A binder for this site on a trafficking protein particle complex subunit from Saccharomycetales must suit a helix face, a glycine- and serine-rich loop and a strand, where hydrophobic side chains lie among charged and polar groups. All structures and binding effects described here were computed, and none was measured.

Target: MGVKSIYILNKAGGLIFQRDFGDSLSKLDSNDYLVIAGTLHSVHAITTRISPVAGSSGLTVMETPSFSLHIFQSQTGIKFMILTDRQQYGIDSIASRIHHLYSDYVMKNPFYTLEMPIRCEKFDRYLGAYISTVA

Starting 65-residue minibinder: SPVRAEVRRAAEEARRERRRVVVKAESQDDLADKVAGFTREGLNVIVRFPGLIITVMPPPPGVPN

Here is the predicted structure of the unmutated complex.
Amino acid sequence: MGVKSIYILNKAGGLIFQRDFGDSLSKLDSNDYLVIAGTLHSVHAITTRISPVAGSSGLTVMETPSFSLHIFQSQTGIKFMILTDRQQYGIDSIASRIHHLYSDYVMKNPFYTLEMPIRCEKFDRYLGAYISTVA
Amino acid sequence: SPVRAEVRRAAEEARRERRRVVVKAESQDDLADKVAGFTREGLNVIVRFPGLIITVMPPPPGVPN
Repeated sequence: MGVKSIYILNKAGGLIFQRDFGDSLSKLDSNDYLVIAGTLHSVHAITTRISPVAGSSGLTVMETPSFSLHIFQSQTGIKFMILTDRQQYGIDSIASRIHHLYSDYVMKNPFYTLEMPIRCEKFDRYLGAYISTVA
Repeated sequence: SPVRAEVRRAAEEARRERRRVVVKAESQDDLADKVAGFTREGLNVIVRFPGLIITVMPPPPGVPN
């Protein structure tokens, strides 16, 4: 229950982080995965059409009978996508926490190059610890 | 274009009335075009499947970073 997956996209719409949590996705049939894939494709297509400097959080949620995909865009154009059960509570707090973890452990990492895939062990570890308290 | 005019009209209504405006998309391509347009207008967008229903509303003040 709760957060199923997290995706982070750079300004150009490239996937720089993806993680599935627990076994929550193991309960989905093949139709659910097709809907998830199509939804993510639609979000990717939409975000690549929008200027990287837009800064707006215009696309907020894409919903299906099986899940919700919540989208947040930072001032720097980085997009955070959170796949959840329908009607997940406290999504704003969850998004804020994920953004803080990203800021603290990715953006402030002197060895990280912006826009590149995230390979920061601390970010991944603290994100997992946080999400385990929410799920 | 007719899509751009529809997007602009609905966006102006949502901002003026400070409330939700509901728009249907006719296809996945139409959905992508309309959502991109509403996002460019600075509105929050909720898309519901399978009906391809787009609900737009102004964002709350104080956009988070």

Each variant was built from, and compared with, the best design so far, called the working design. Residues belong to the binder unless assigned to the target.

## Variant 1: position 33

The first swap put glutamate in place of Asp33 in the second helix. The starting design had no reliable pose from which to read contacts. On a first computed look, the swap seemed to help binding, and it was kept. Glu33 grazed target Arg49, suggesting that the extra methylene brought its carboxylate closer to that positive charge.

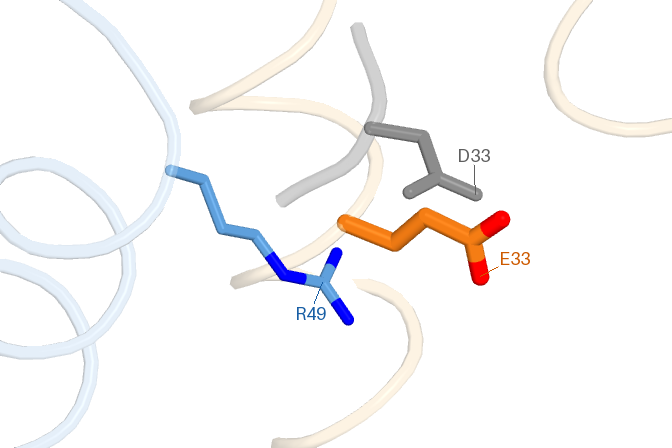
Glutamate in place of Asp33 beside target Arg49, with the old side chain gray, the new one orange and target residues blue. In every panel, a dashed line is a polar contact in that particular model; a bond that most other predictions lack is treated as absent in the text.

## Variant 2: position 48

Asparagine was tried in place of Arg48, a second-strand residue that brushed target Glu63. The prediction was that this would be highly detrimental to binding relative to the working design. No dependable pose remained. A short, neutral amide may have been a poor substitute for a long cation beside an acidic residue.

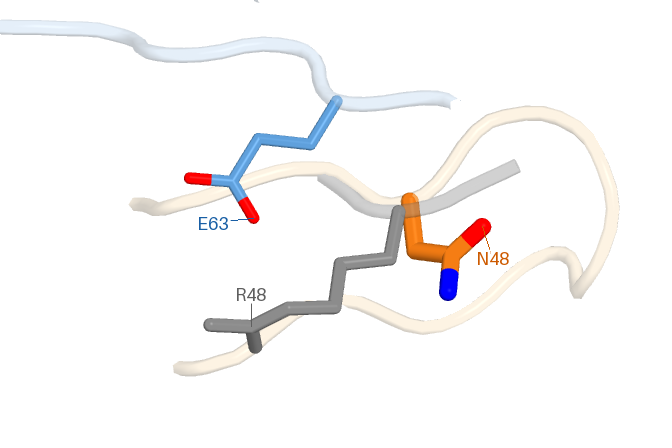
Asparagine in place of Arg48 near target Glu63, with the variant laid onto the earlier pose.

## Variant 3: positions 42, 43 and 64

This variant had glutamine in place of Gly42, arginine in place of Leu43 and glutamate in place of Pro64, all in loops. Only Gly42 had a consistent contact, a faint one with target Ser56. According to the prediction, the variant bound far worse than the working design. Its placement was uncertain. Losing glycine may have strained the turn after the second helix, but the three effects could not be separated.

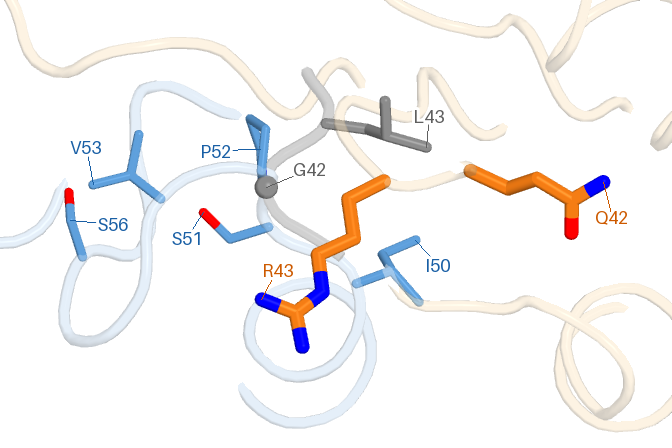
Glutamine in place of Gly42 and arginine in place of Leu43, with target Ile50 to Val53 and Ser56.

## Variant 4: positions 31 and 49

Phenylalanine went in place of Leu31, a helix residue that skimmed target Ser42, and methionine in place of Phe49. That strand residue lay against target Val35 and Met62 and shared a backbone hydrogen bond with target Glu63. With these swaps, the design ended up a weaker predicted binder, without a settled pose. Flexible methionine may have packed less well than the ring, or the larger residue at 31 may have crowded the helix.

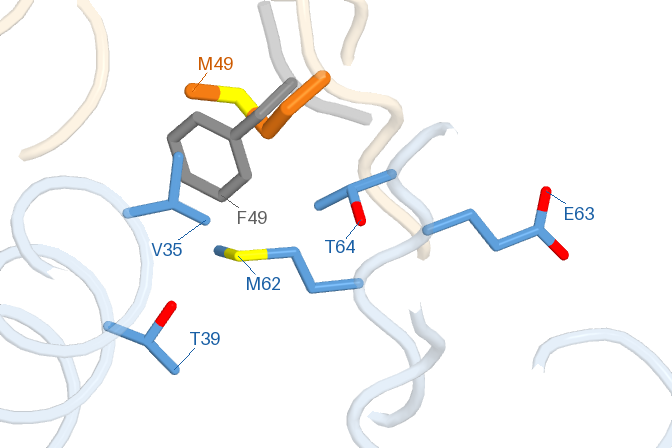
Methionine in place of Phe49, with target Val35, Thr39, Met62, Glu63 and Thr64.

## Variant 5: position 59

Arginine was put in place of Pro59, which lightly touched target Ser57 from the third strand. In the computational screen, the swap was predicted to weaken binding. The variant could not be placed reliably, and proline's marginal contact did not explain why.

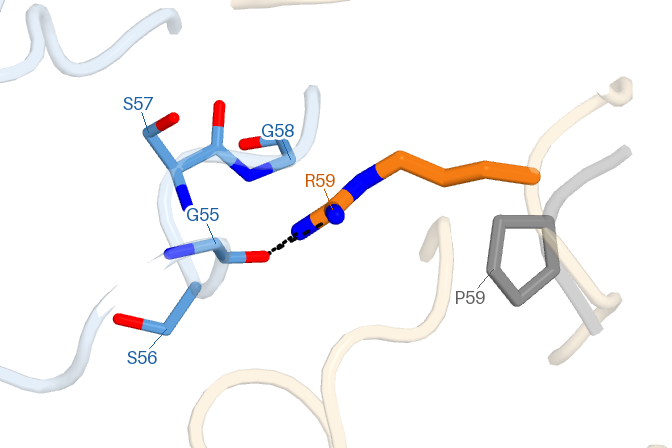
Arginine in place of Pro59 beside target Gly55 to Gly58.

## Variant 6: position 32

Glutamate was introduced in place of Ala32, a helix residue just reaching target Ser42 and Ala45. At first pass, the modelled swap seemed to hurt binding. No clear pose emerged, so this version of the binder may have had trouble accommodating a longer, charged group against the target helix.

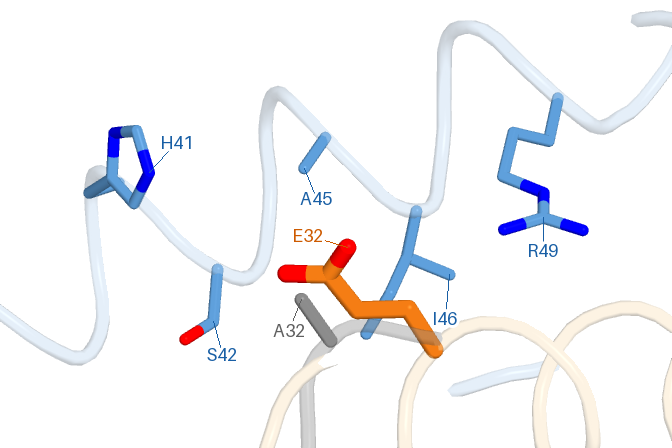
Glutamate in place of Ala32, facing target His41, Ser42, Ala45, Ile46 and Arg49.

## Variant 7: position 22

Alanine stood in place of Val22, a loop residue with no lasting target contact. The swap was expected to be detrimental to binding relative to the working design. The pose became uncertain, which the contacts did not explain; an effect on the binder's own packing was possible.

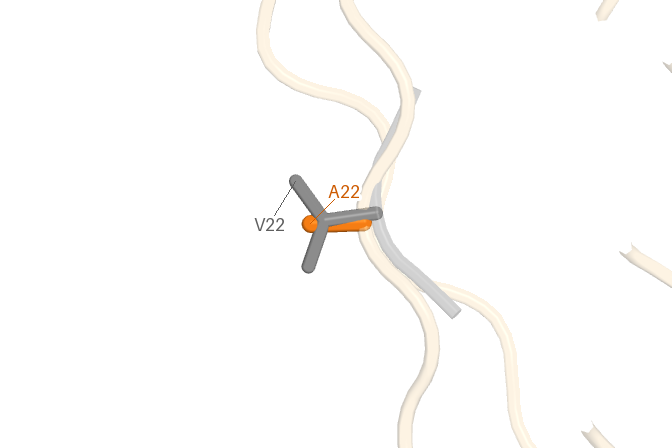
Alanine in place of Val22, with no target residue close enough to draw.

## Variant 8: positions 32 and 47

Arginine in place of Ala32 was combined with glycine in place of Val47. Ala32 grazed target Ser42 and Ala45, while Val47, in the second strand, rested on target Met62 and formed backbone hydrogen bonds with target Val61 and Glu63. The prediction had this variant binding far worse than the working design, and gave no trustworthy pose. Glycine probably loosened the strand and removed hydrophobic packing, although Arg32 could also have been repelled by target Arg49.

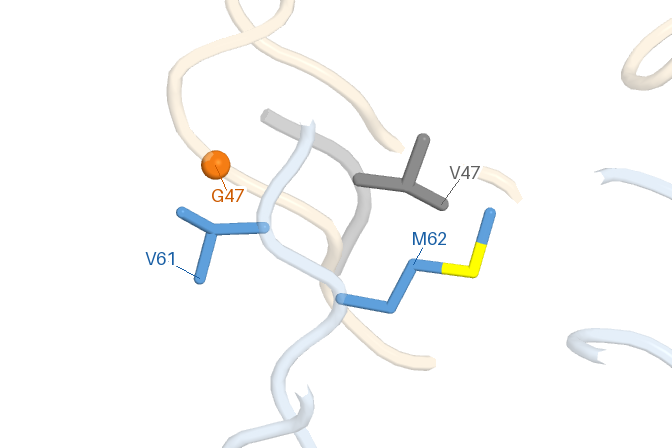
Glycine in place of Val47 near target Val61 and Met62, with the variant laid onto the earlier pose.

## Variant 9: positions 36 and 47

Tryptophan went in place of Ala36, whose methyl group brushed target Ile46, Arg49 and Ile50 from the helix. Tyrosine went in place of Val47, which paired with the target strand and touched target Met62. The design came out a much weaker predicted binder, with no well-defined pose. Either ring may have been too large for a space that had held a small side chain.

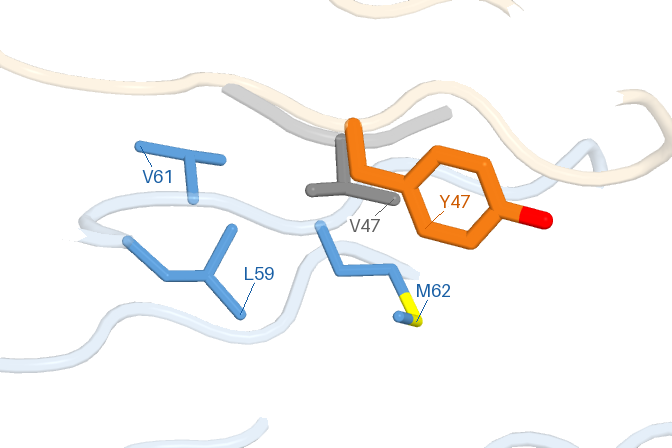
Tyrosine in place of Val47, with target Leu59, Val61 and Met62.

## Variant 10: positions 44 and 48

The second strand received aspartate in place of Asn44, which hydrogen-bonded to target Ser57, and lysine in place of Arg48, which skimmed target Glu63. The screen predicted essentially unchanged binding, and the working design was retained. Asp44 lost the hydrogen bond and only grazed target Gly58, while Lys48 settled against target Glu63 and Phe49 gained contact with target Thr39. Gains and losses may have cancelled, and lysine, unlike asparagine, preserved a long cation at 48.

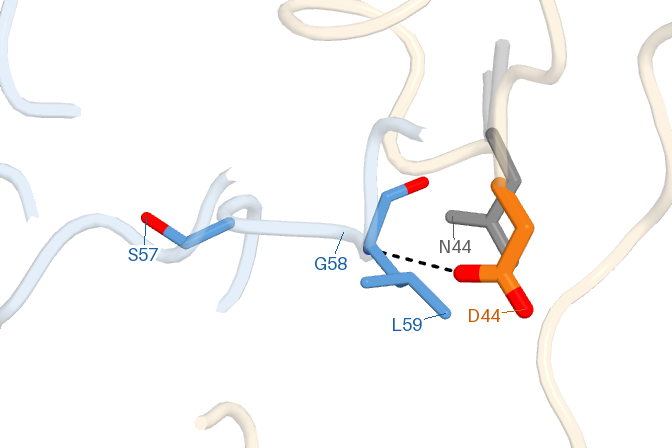
Aspartate in place of Asn44 beside target Ser57, Gly58 and Leu59.

## Variant 11: positions 40 and 49

Valine was tried in place of Arg40, a helix residue lying on target Ile50, with histidine in place of Phe49, which covered target Val35 and Met62. On a quick computed assessment, the pair seemed to hurt binding. No firm pose was found. Histidine may have been too polar for that patch, and valine is both shorter than arginine and less suited to a helix.

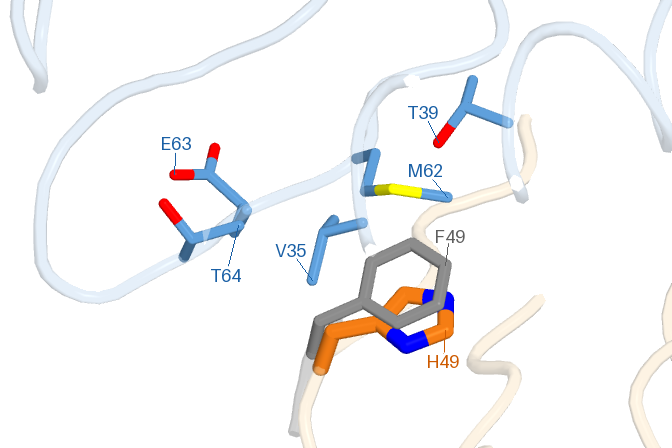
Histidine in place of Phe49, with target Val35, Thr39, Met62, Glu63 and Thr64.

## Variant 12: positions 32, 46 and 52

This variant had glutamate in place of Ala32, threonine in place of Ile46 and aspartate in place of Leu52. Ala32 brushed target Ser42 and Ala45, Ile46 in the second strand lay against target Val61 and Glu63, and Leu52 in a loop had no regular contact. The combination was predicted to benefit binding and became the working design.

Glu32 now packed against target Ile46, Thr46 kept only the contact with target Val61, and Asp52 had no steady partner. Asn44 gained a hydrogen bond to the backbone of target Ser57 and Pro59 met target Gly55, while Val45 lost its backbone bond to target Val61. Because Glu32 alone had been unfavorable, the gain apparently depended on one or both companion swaps.

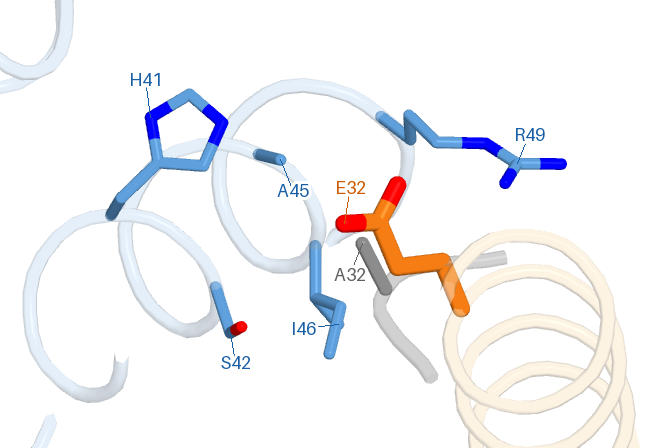
Glutamate in place of Ala32, with target His41, Ser42, Ala45, Ile46 and Arg49.

## Variant 13: position 59

Arginine was again put in place of Pro59, which now rested on target Gly55 and Ser56. According to the prediction, the variant bound worse than the working design. The pose shifted, leaving Arg59 only grazing target Gly58. Ala36 and Arg40 gained contacts with target Arg49, and Val45 with target Thr60. However, Val35 left target Leu59, Thr39 left target Gly58, and Asn44 lost its bond to target Ser57. The looser hold on the target loop probably outweighed the gains.

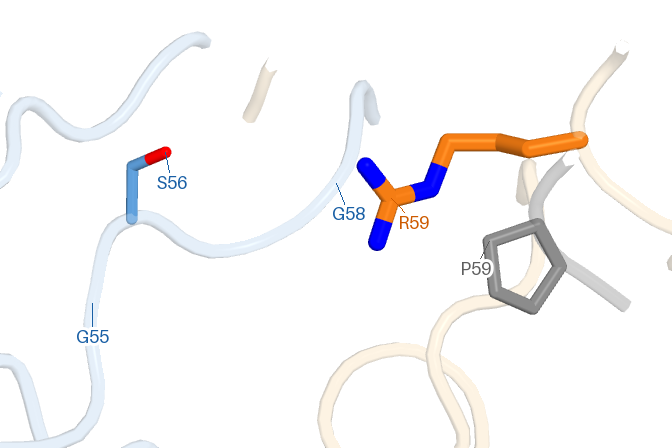
Arginine in place of Pro59, with target Gly55, Ser56 and Gly58.

## Variant 14: positions 50 and 59

Glutamate in place of Pro50, which touched target Pro65 from the end of the second strand, was paired with arginine in place of Pro59, which lay on target Gly55 and Ser56. The design ended up a far stronger predicted binder, and both swaps were carried forward.

Glu50 kept the contact with target Pro65, and Arg59 hydrogen-bonded to target Thr60. Ala36, Asn44 and Thr46 gained packing against target Arg49, Ser57 and Glu63, respectively, while Val45 left target Leu59. Glu50 was the only difference from the preceding variant, so it made the difference when Arg59 was present, although it was never tried alone. Removing proline may have let the strand settle better along the target.

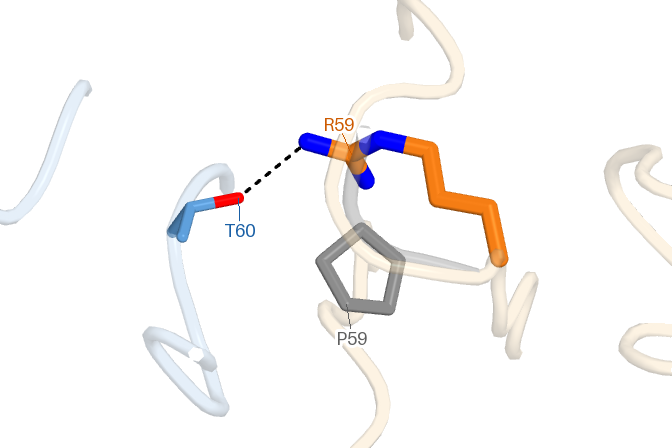
Arginine in place of Pro59 beside target Thr60, with the old binder laid onto the new pose.

## Variant 15: positions 32, 33 and 59

Three starting residues returned: alanine in place of Glu32, aspartate in place of Glu33 and proline in place of Arg59. The outgoing residues had packed against target Ile46, grazed target Arg49 and hydrogen-bonded to target Thr60, respectively. The screen predicted sharply weakened binding, and no reliable pose survived. The three long side chains probably mattered as a group, but their shares were unresolved.

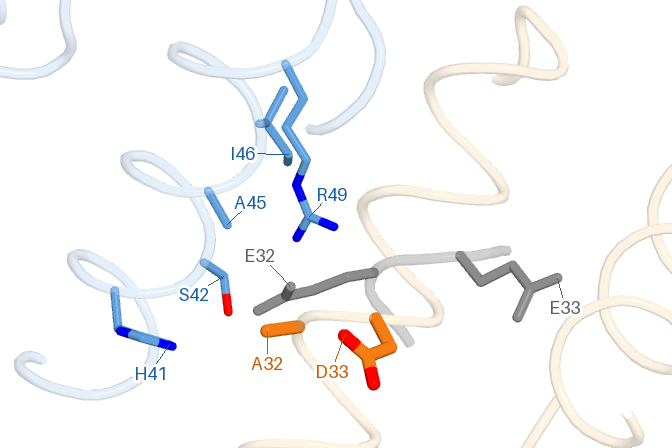
Alanine in place of Glu32 and aspartate in place of Glu33, with target His41, Ser42, Ala45, Ile46 and Arg49.

## Variant 16: positions 45 and 47

Leucine went in place of Val45, whose backbone hydrogen-bonded to target Gly58 and Thr60. Isoleucine went in place of Val47, which packed against target Leu59 and Met62 and paired with target Val61 and Glu63. At first pass, the modelled swaps seemed to hurt binding.

The pose moved, and Leu45 paired with target Val61 instead. Ile47 kept its backbone bonds and target Met62 but lost target Leu59. The binder's helix slid toward target Leu34 and Gly38, losing the Gln28 hydrogen bond to target Ser42 and the packing of Glu32 and Val35 on target Ile46. The added bulk probably disturbed a close fit.

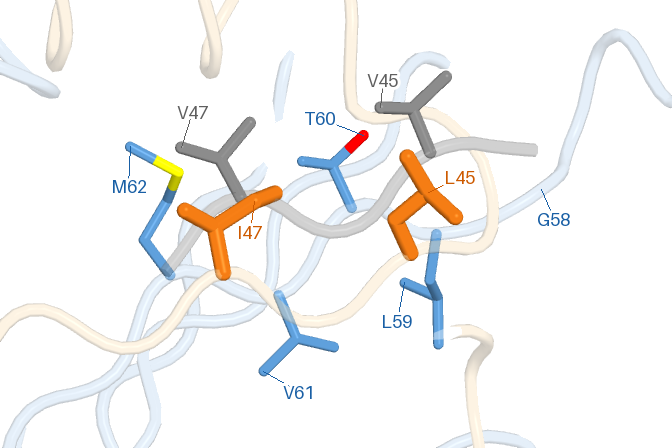
Leucine in place of Val45 and isoleucine in place of Val47, along target Gly58 to Met62.

## Variant 17: position 45

Threonine was tried in place of Val45, which touched target Gly58 and bonded through its backbone to target Gly58 and Thr60. The swap was expected to be roughly neutral for binding and was not adopted. Thr45 kept the hydrogen bonds but not the packing on target Gly58, and Asn44 gained contact with target Thr60. A small, branched shape appeared to matter more here than hydrophobicity.

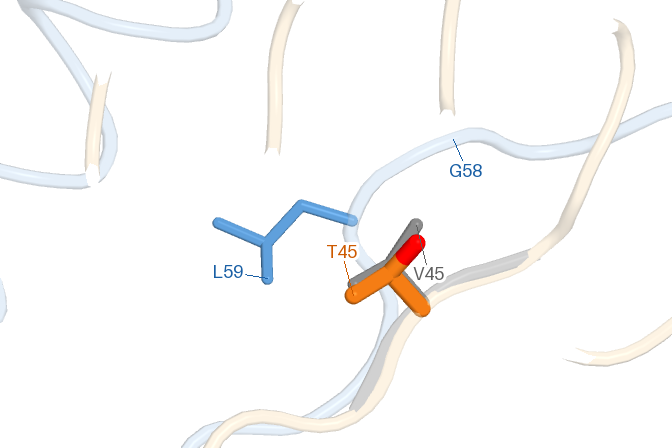
Threonine in place of Val45 beside target Gly58 and Leu59.

## Variant 18: positions 35, 42 and 57

This variant had isoleucine in place of Val35, histidine in place of Gly42 and serine in place of Met57. Val35 sat on target Ile46, Gly42 skimmed target Val53 and Ser56, and Met57 in the third strand had no persistent contact. According to the prediction, the variant bound far worse than the working design.

In a shifted pose, Ile35 met target Leu34, Val35 and Gly38. His42 lay against target Ser51, Pro52, Gly58 and Leu59 and hydrogen-bonded to the backbone of target Gly58, while Ser57 had no stable partner. Phe38, Thr39 and Arg40 found new contacts, but Gln28, Glu32 and Ala36 lost theirs with target Ser42, Ile46 and Arg49. Extra bulk at 35 or 42 may have displaced the helix, though a folding cost from Ser57 could not be excluded.

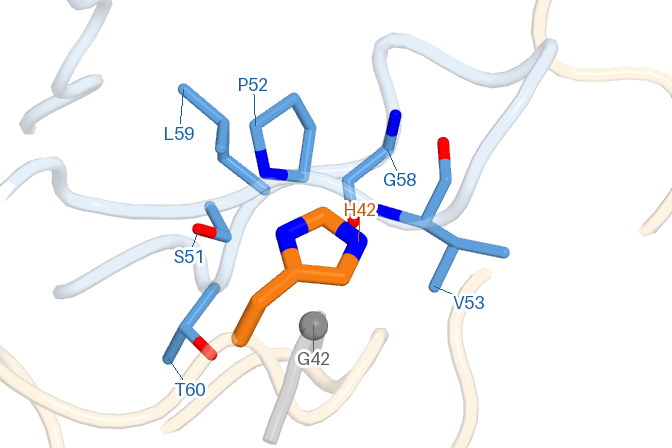
Histidine in place of Gly42 near target Ser51 to Val53 and Gly58 to Thr60, with the old binder laid onto the new pose.

## The resulting design

Variant 14 was the best overall, with a confidently modelled interface and far better predicted binding than the start. It carried Glu32, Glu33, Thr46, Glu50, Asp52 and Arg59.

Final sequence: SPVRAEVRRAAEEARRERRRVVVKAESQDDLEEKVAGFTREGLNVTVRFEGDIITVMPRPPGVPN

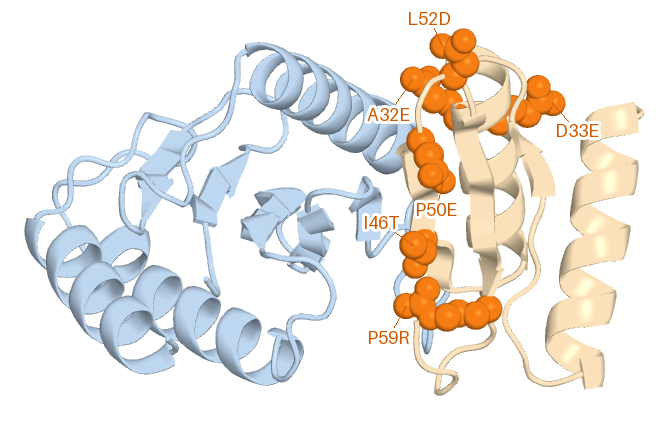
The final complex, with the target pale blue, the binder pale orange and side chains that differ from the start as orange spheres.

## What the predictions favored

The predictions favored a binder strand whose backbone paired with target Gly58, Thr60, Val61 and Glu63 through positions 45, 47 and 49. It was best served by valine or threonine at 45, and by valine at 47 and phenylalanine at 49 over target Met62. A long cation suited 48 beside target Glu63, although Arg48 also lay near the like charge of target Arg86. Asn44, Arg59 and Pro61 held the target loop, with Arg59 favorable only alongside Glu50.

On the helix, the favored arrangement had Gln28 hydrogen-bonding to target Ser42, Glu32 and Val35 on target Ile46, Glu33 and Ala36 near target Arg49, and Thr39 and Arg40 on target Ile50. Glu32 was part of a gain only when introduced with Thr46 and Asp52.

The predictions argued against asparagine at 48 and alanine at 22. Less certainly, since these swaps came in groups, they disfavored added bulk at 35, 36, 42, 45 and 47, glycine at 47, and loss of the phenyl ring at 49.